# Shaping a nanobody against a Streptomyces toxin-antitoxin protein

The target was a protein from Streptomyces jumonjinensis, annotated as the cytotoxic translational repressor of a toxin-antitoxin stability system. The site of interest spanned a strand near the start of the chain and the helices that follow it.

Target sequence, possibly one domain of the protein: MTWRVIIPTDFQQRIWDLPPGPRSALHDFVAERLRIDPHAATSPYGQDPGGPVQVRTAAVGPLITAWIVSAKSGDITLVELVHAG

Starting nanobody, 126 residues: QVQLVESGGGLVQAGGSLRLSCAASGRTSDIENMGWFRQAQGKEREFVATISWSDGKTYYTNSVKGRFTISRDDATNTVYLQMNSLKPEDTAIYYCAATRVNWISGGILEDFVDYWGQGTQVTVSS

The two are predicted to dock like this:
């Protein structure tokens, strides 16, 4: 299954403004892990037992990220990005 | 793996034109975006132009808008950079670049580039 990662416009500028280290870590995470196997790359948010559309989270270096993973559409959409630094 | 091979560089007088080519081979189905960066002697490498493989959208750095045009040929996995009205400040090594994720609104950040070409020299004499 080929996954498509969607970065909404309001997050794109925030990602561009990240320091180079965290920005590169986010790119590597998306390119090498998330788009390949999103369920292995992320953890369920809260008590979500699964289903065709899930909210999932991942720590990427100093970044805390959340994604909507839709097995129905094959899309992975960024919905939260927090830089703890 | 993806290999990118640039060609078409050379020496040209100011006001002249060149067309650069970049042919992609290998696992080209991984490519979501292709484009060009350049590096003048003593400077950091900078974004020039990009084209999205999925929808054909293009982006250019401000200094080349209206003078450079990026295009693609899907049948040969090749992108072209038509450079018109060349100026001495366009002198640089031009690098082809490709990304596996289409992050793009407004260009490609260098740290998002997954594959680089070897570079081709463009020299614009005054």
């Amino acid at each position: 299954m080929t996954w498509r990662v969607i970065i909404p416009t309001d997050f794109q500028q925030r990602i561009w403004d990240l320091p180079p280290g965290p920005r590169s870590a986010l790119h590597d995470f998306v390119a090498e892990r998330l788009r390949i196997d999103p369920h292995a790359a992320t953890s369920p948010y809260g008590q979500d037992p699964g289903g065709p559309v899930q909210v999932r989270t991942a720590a990427v270096g100093p970044l805390i990220t959340a994604w909507i993973v839709s097995a129905k559409s094959g899309d992975i959409t960024l919905v939260e990005l927090v830089h703890a630094g | 793996q993806v290999q990118l091979v640039e060609s078409g560089g050379g020496l040209v007088q100011a006001g002249g034109s060149l067309r650069l080519s970049c042919a992609a081979s290998g696992r080209t189905s991984d490519i979501e975006n292709m484009g060009w960066f350049r590096q003048a002697q003593g400077k950091e490498r900078e974004f020039v132009a990009t084209i999205s493989w999925s929808d054909g959208k293009t982006y250019y750095t401000n200094s080349v808008k209206g003078r450079f045009t990026i295009s693609r040929d899907d049948a040969t996995n090749t992108v072209y950079l038509q450079m018109n009205s060349l100026k001495p400040e366009d002198t640089a090594i031009y690098y082809c670049a490709a990304t596996r994720v289409n992050w793009i609104s407004g260009g490609i950040l260098e740290d998002f580039v997954d594959y680089w070409g070897q570079g081709t020299q463009v020299t614009v004499s005054s």

Every structure and binding outcome here was computed, and none was measured. Residues are numbered sequentially along each chain, without an antibody numbering scheme. Each round made substitutions in the current lead, the best nanobody so far. At first that was the starting design, which the model could not place on the target with confidence.

## Round 1: Position 102

Given N to D at position 102, in the binder's CDR3 loop, the model expected diminished binding. Neither version had a reliable placement, so contacts could not explain why.

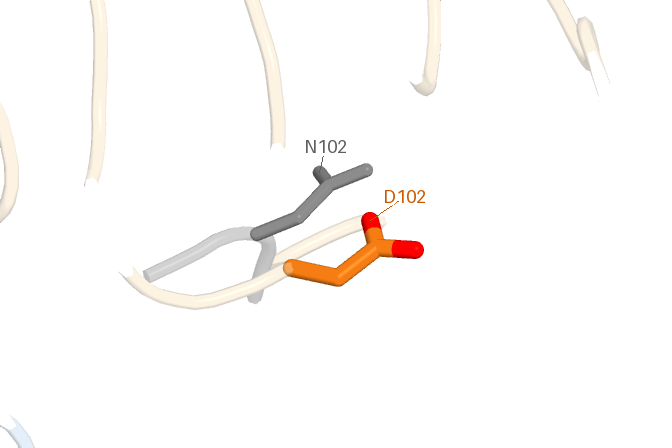
N to D at position 102, old side chain gray and new orange, with no target residue (blue in other close-ups) near enough to draw. Dashes in these pictures mark polar contacts in a single prediction; the description keeps to bonds found in a majority of the models.

## Round 2: Position 106

With G to I at position 106, also in CDR3, predicted binding came out weaker than for the current lead. A flexible glycine became bulky and branched, but the binding geometry stayed uncertain, and the glycine was kept.

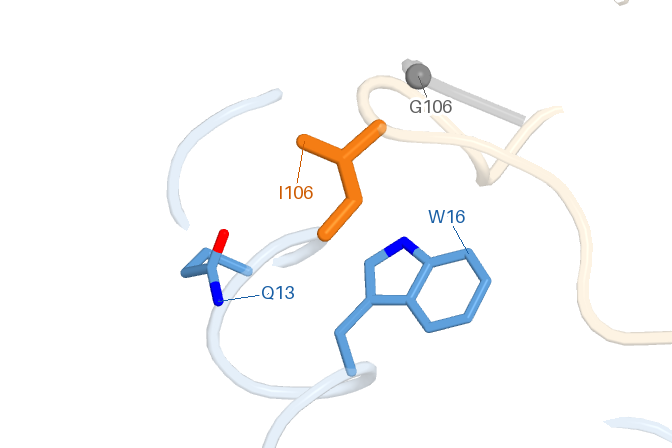
G to I at position 106, with target Q13 and W16.

## Round 3: Position 111

The binder bearing D to E at position 111 was predicted to engage the target less tightly. Lengthening this CDR3 acid gave no trustworthy complex to interpret, and the starting design remained the lead.

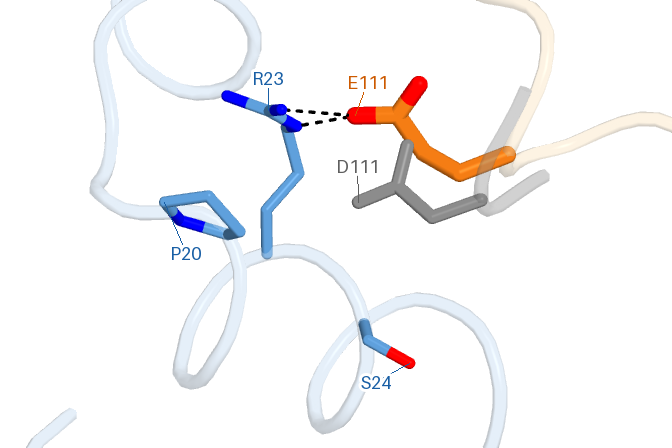
D to E at position 111, with target P20, R23 and S24.

## Round 4: Positions 100, 103 and 109

R to L at position 100, W to F at position 103 and L to P at position 109 together brought a predicted gain in binding. For the first time, the nanobody had a credible placement. Within CDR3, L100 lay against target R35, F103 against target I7 and Q12, and P109 against target W16.

Removing an arginine near R35 may have relieved charge repulsion, and proline rings often stack well on tryptophan. No single substitution could be credited, and all three entered the new lead.

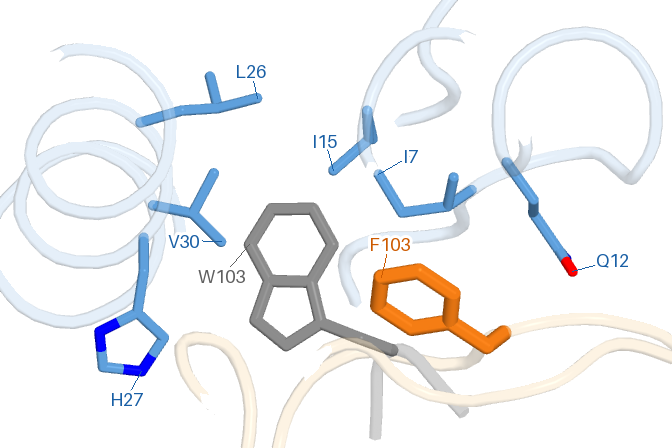
W to F at position 103, with target I7, Q12, I15, L26, H27 and V30.

## Round 5: Position 101

When V to T at position 101 was introduced, the computed verdict was improvement, and the substitution was kept. Valine had touched target V5, I7 and V30, while threonine retained V5 and I7. Elsewhere, the backbone of binder G106 gained a hydrogen bond to target Q12, and binder D30 lost its salt bridge with target R35. Threonine has valine's shape with a hydroxyl replacing a methyl, which may suit the polar edge of a hydrophobic patch.

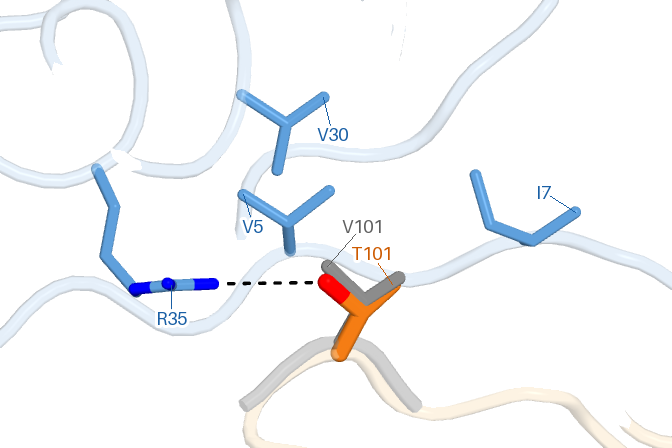
V to T at position 101, with target V5, I7, V30 and R35.

## Round 6: Position 103

Predicted affinity fell steeply with F to N at position 103. The phenylalanine had rested on target I7 and Q12, and with asparagine the binder could no longer be placed reliably. A small polar amide probably could not replace the ring as a hydrophobic anchor.

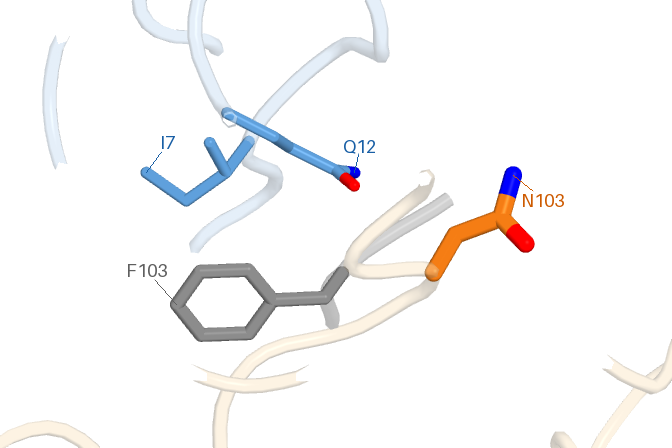
F to N at position 103, overlaid on the earlier design's pose, with target I7 and Q12.

## Round 7: Positions 104, 111 and 112

Given I to P at position 104, D to S at position 111 and F to D at position 112, the model expected greatly diminished binding and found no convincing placement.

In the lead, I104 touched target I6, and its backbone hydrogen-bonded to I7, T9 and Q12. Binder D111 formed a salt bridge with target R23, and F112 nestled against target I15, L26 and H27. Any of the substitutions could have hurt: proline lacks a backbone NH, serine lacks the charge, and aspartate is a poor match for a greasy surface.

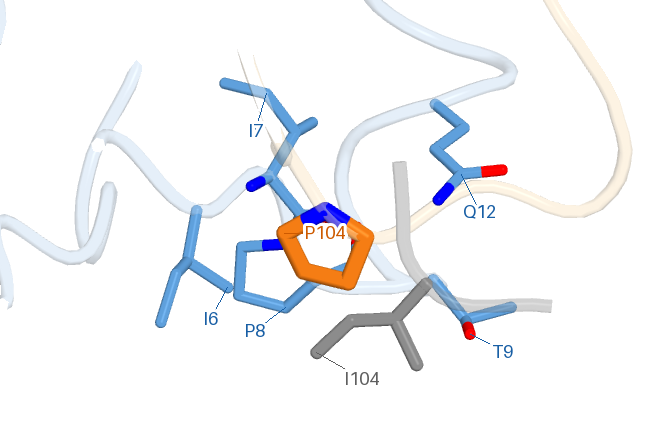
I to P at position 104, overlaid on the earlier design's pose, with target I6, I7, P8, T9 and Q12.

## Round 8: Position 114

With D to W at position 114, in CDR3, modelled binding came out weaker. A hydrogen bond to target H27 gave way to packing against H27, A31 and E32. Binder D30 regained its salt bridge, but N102, despite new contacts with target I7, lost its backbone pairing with V5 and I7. The large ring may have pulled the loop out of line with the target strand.

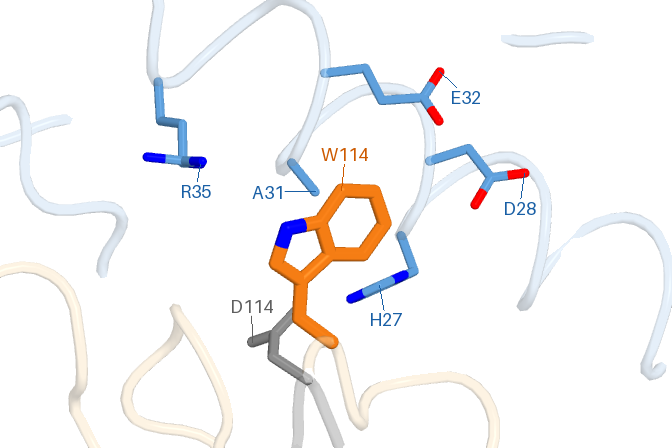
D to W at position 114, with target H27, D28, A31, E32 and R35.

## Round 9: Position 106

The binder bearing G to S at position 106 was predicted to hold the target less tightly. Serine leaned on target Q12 where glycine had made a backbone hydrogen bond, and binder I104 lost its backbone pairing with target I7. Since isoleucine had also fared worse here, the loop may need glycine's flexibility.

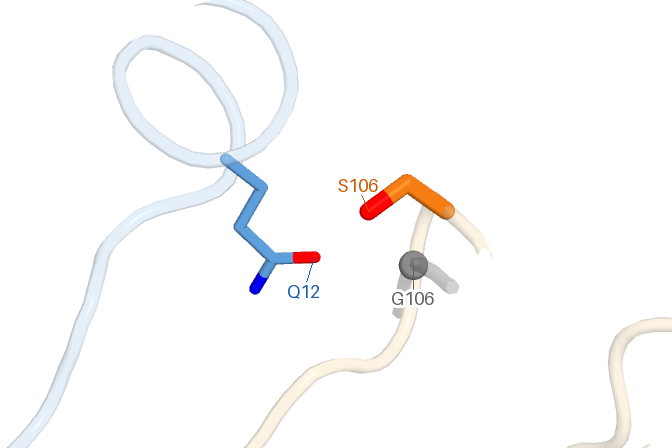
G to S at position 106, with target Q12.

## Round 10: Position 32

E to Q at position 32, in CDR1, produced a computed gain in binding and a new lead. Glutamate had formed a salt bridge with target R4, whereas neutral glutamine simply lay against it. The contacts did not explain why giving up that charge pair helped.

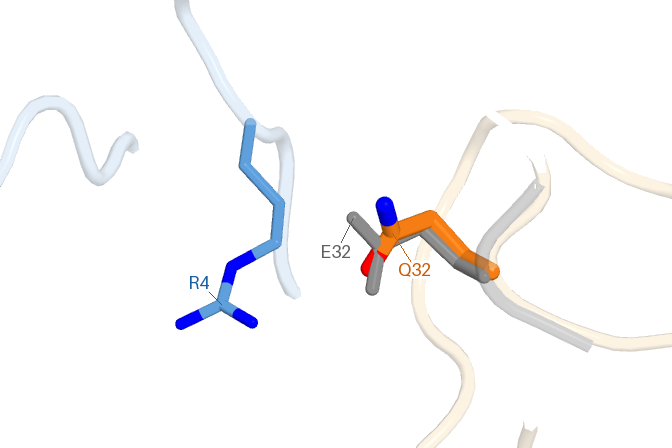
E to Q at position 32, with target R4.

## Round 11: Position 100

For L to I at position 100, the predicted verdict was impaired binding. Both isomers touched target R35, but the variant lacked a hydrogen bond from binder T101 to R35 that the lead had by then acquired. Branching closer to the backbone may have disturbed that neighboring interaction.

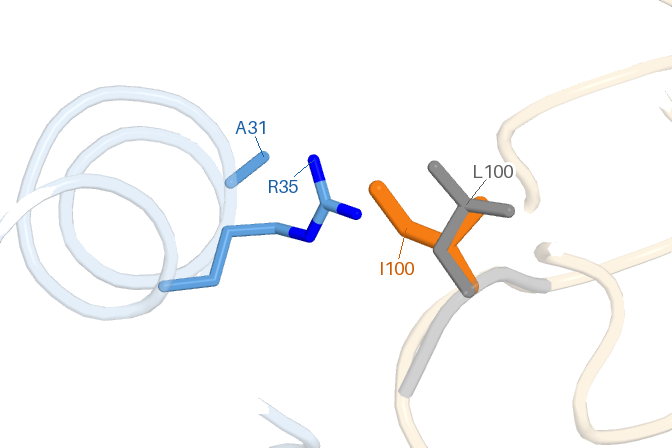
L to I at position 100, with target A31 and R35.

## Round 12: Position 103

Expected affinity dropped sharply with F to V at position 103. Valine touched target I7 and I15 instead of I7 and Q12. New hydrogen bonds appeared elsewhere, but binder T101 lost its contacts with target I7 and R35, and N102 its backbone pairing with target V5. Hydrophobicity alone seemed insufficient, suggesting that the ring's size and shape mattered.

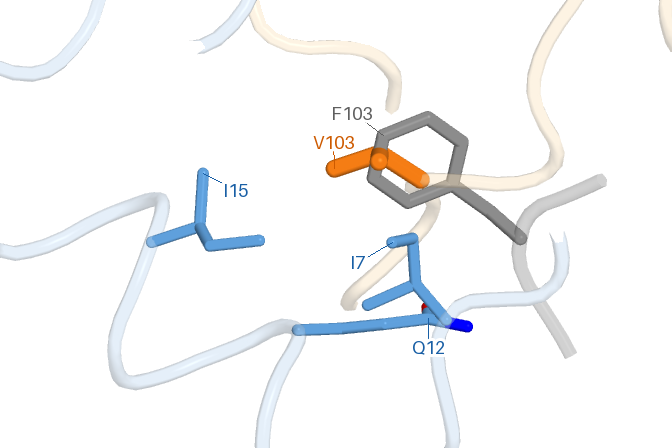
F to V at position 103, with target I7, Q12 and I15.

## Round 13: Position 111

Given D to S at position 111, now on its own, the model expected diminished binding. The backbone hydrogen bond to target H27 survived, but the salt bridge with R23 became an ordinary hydrogen bond, and packing against S24 disappeared. Target R23 appeared to prefer a negatively charged partner.

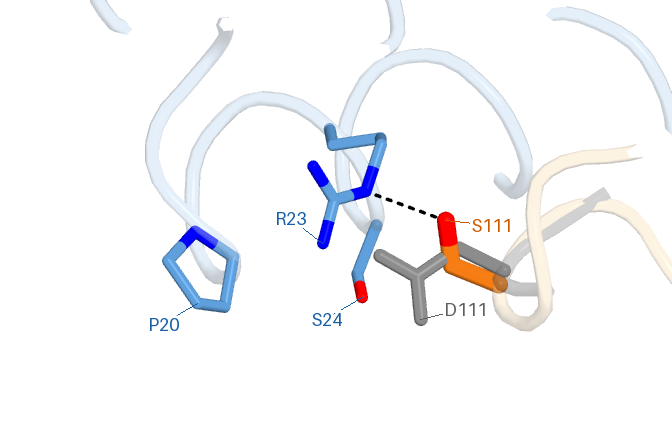
D to S at position 111, with target P20, R23 and S24.

## Round 14: Position 105

With S to A at position 105, predicted binding came out weaker than for the current lead. Both residues only grazed target T9 and Q12, so local contacts explained little. Farther away, target R35 lost its hydrogen bond with binder T101 and gained a salt bridge with binder D30.

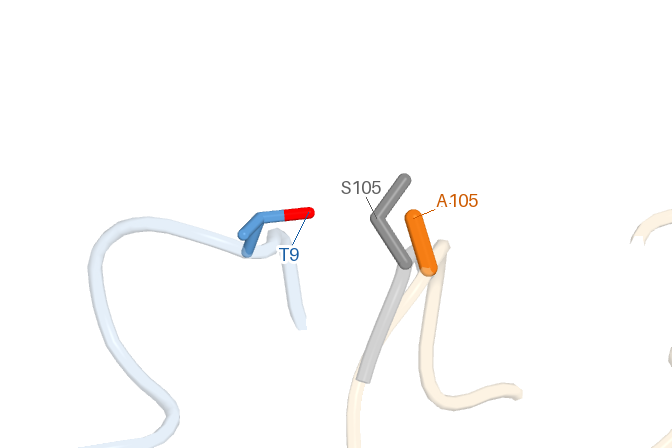
S to A at position 105, with target T9.

## Round 15: Positions 104 and 111

The binder bearing I to E at position 104 and D to E at position 111 was predicted to engage more tightly, and it became the lead. E104 kept the contact with target I6 and the backbone pairing with I7, and also reached P8. However, backbone hydrogen bonds from position 104 to target T9 and Q12, and from G106 to Q12, were lost. E111 reproduced the aspartate's contacts, including the salt bridge with target R23.

Neither substitution could be credited alone. Glutamate at 111 had fared worse in round 3, though in a binder with no settled placement.

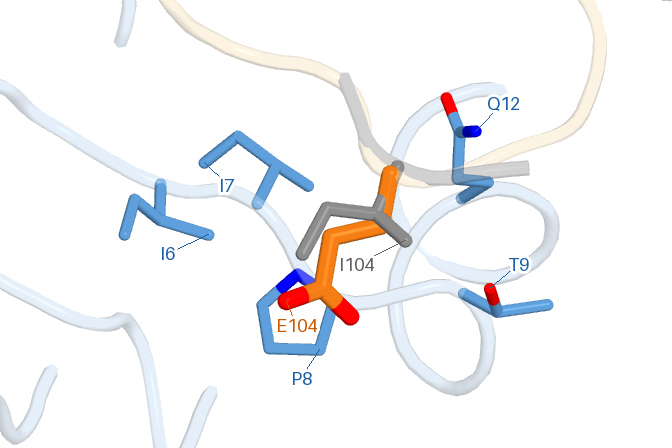
I to E at position 104, with target I6, I7, P8, T9 and Q12.

## Round 16: Position 110

E to V at position 110 yielded a modelled gain in binding and was carried forward. Neither residue touched the target consistently. Instead, binder framework residue F47 came to rest against target W16, which lost a hydrogen bond to the backbone of binder G107. The benefit may have been indirect, through a shift in the loop.

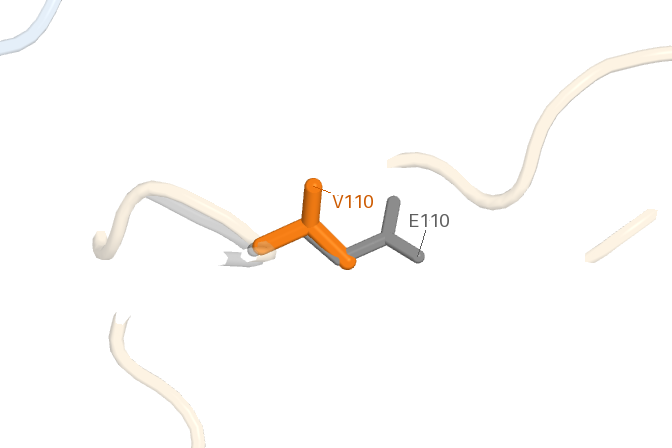
E to V at position 110, with no target residue near enough to draw.

## Round 17: Positions 103 and 111

When F to M at position 103 and E to D at position 111 were introduced, the computed verdict was severe impairment. Methionine still touched target I7, and aspartate kept the contacts with target R23, S24 and H27. The backbone of binder G107 switched from target Q12 to W16.

These modest changes did not explain so large a loss. Earlier rounds made the missing ring the likelier cause, but its effect was not isolated.

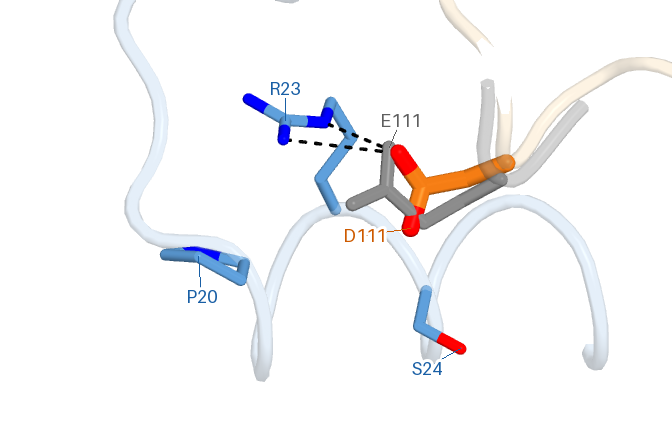
E to D at position 111, with target P20, R23 and S24.

## Round 18: Position 101

Predicted affinity went far down with T to V at position 101, and the lead stood. Valine regained contact with target V30 but could not make threonine's hydrogen bond to R35, and binder F47 left target W16. As in round 5, the hydroxyl appeared to be worth more than extra hydrophobic contact.

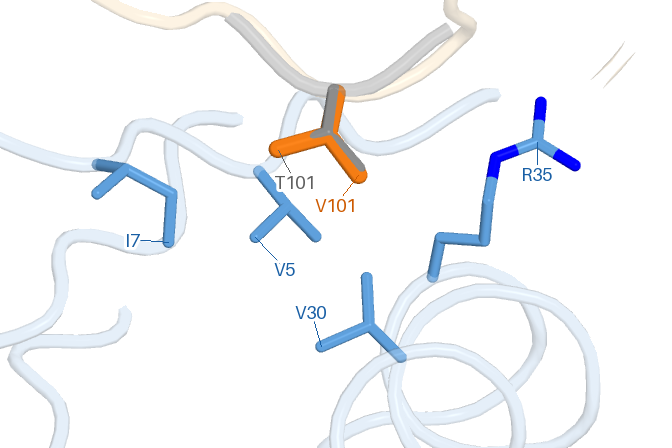
T to V at position 101, with target V5, I7, V30 and R35.

## What this target wants from a binder

The best design emerged in round 16, with a confidently modelled interface and far better predicted binding than the start. It carried Q32, L100, T101, F103, E104, P109, V110 and E111 as its new residues.

Final sequence: QVQLVESGGGLVQAGGSLRLSCAASGRTSDIQNMGWFRQAQGKEREFVATISWSDGKTYYTNSVKGRFTISRDDATNTVYLQMNSLKPEDTAIYYCAATLTNFESGGIPVEFVDYWGQGTQVTVSS

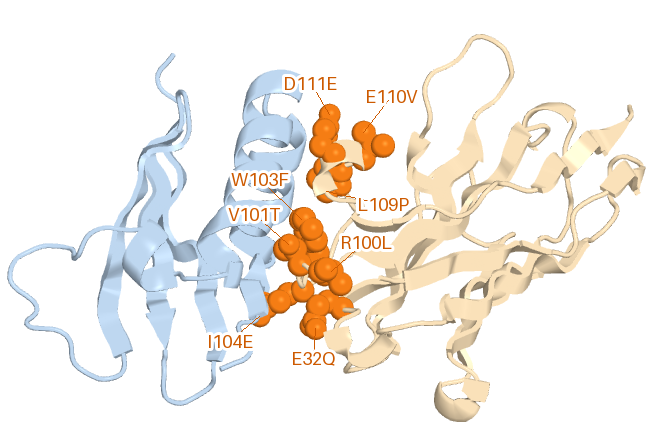
The final complex, with the target pale blue, the binder pale orange and side chains that differ from the start as orange spheres.

The predictions favored a CDR3 that ran along the target's strand, with the backbone of N102 pairing with target V5 and I7, and that of E104 with I7. The clearest side-chain preferences were phenylalanine at 103, against target I7, and threonine at 101, combining hydrophobic packing with a hydrogen bond to target R35. Leucine was preferred at 100, serine at 105 and glycine at 106.

Against the helices, the favored design offered an acid at 111 for target R23, P109 and F47 for target W16, and aspartate at 114 for target H27. Its aromatic F112 covered target I15, L26 and H27, though that position was never varied alone. Neutral residues did better than glutamate at 32 and 110.

The predictions argued against replacing the ring at 103 with a nonaromatic side chain, removing the hydroxyl at 101 or the charge at 111, and adding bulk at 106 or 114. New contacts did not make up for disrupted backbone pairing with the target strand.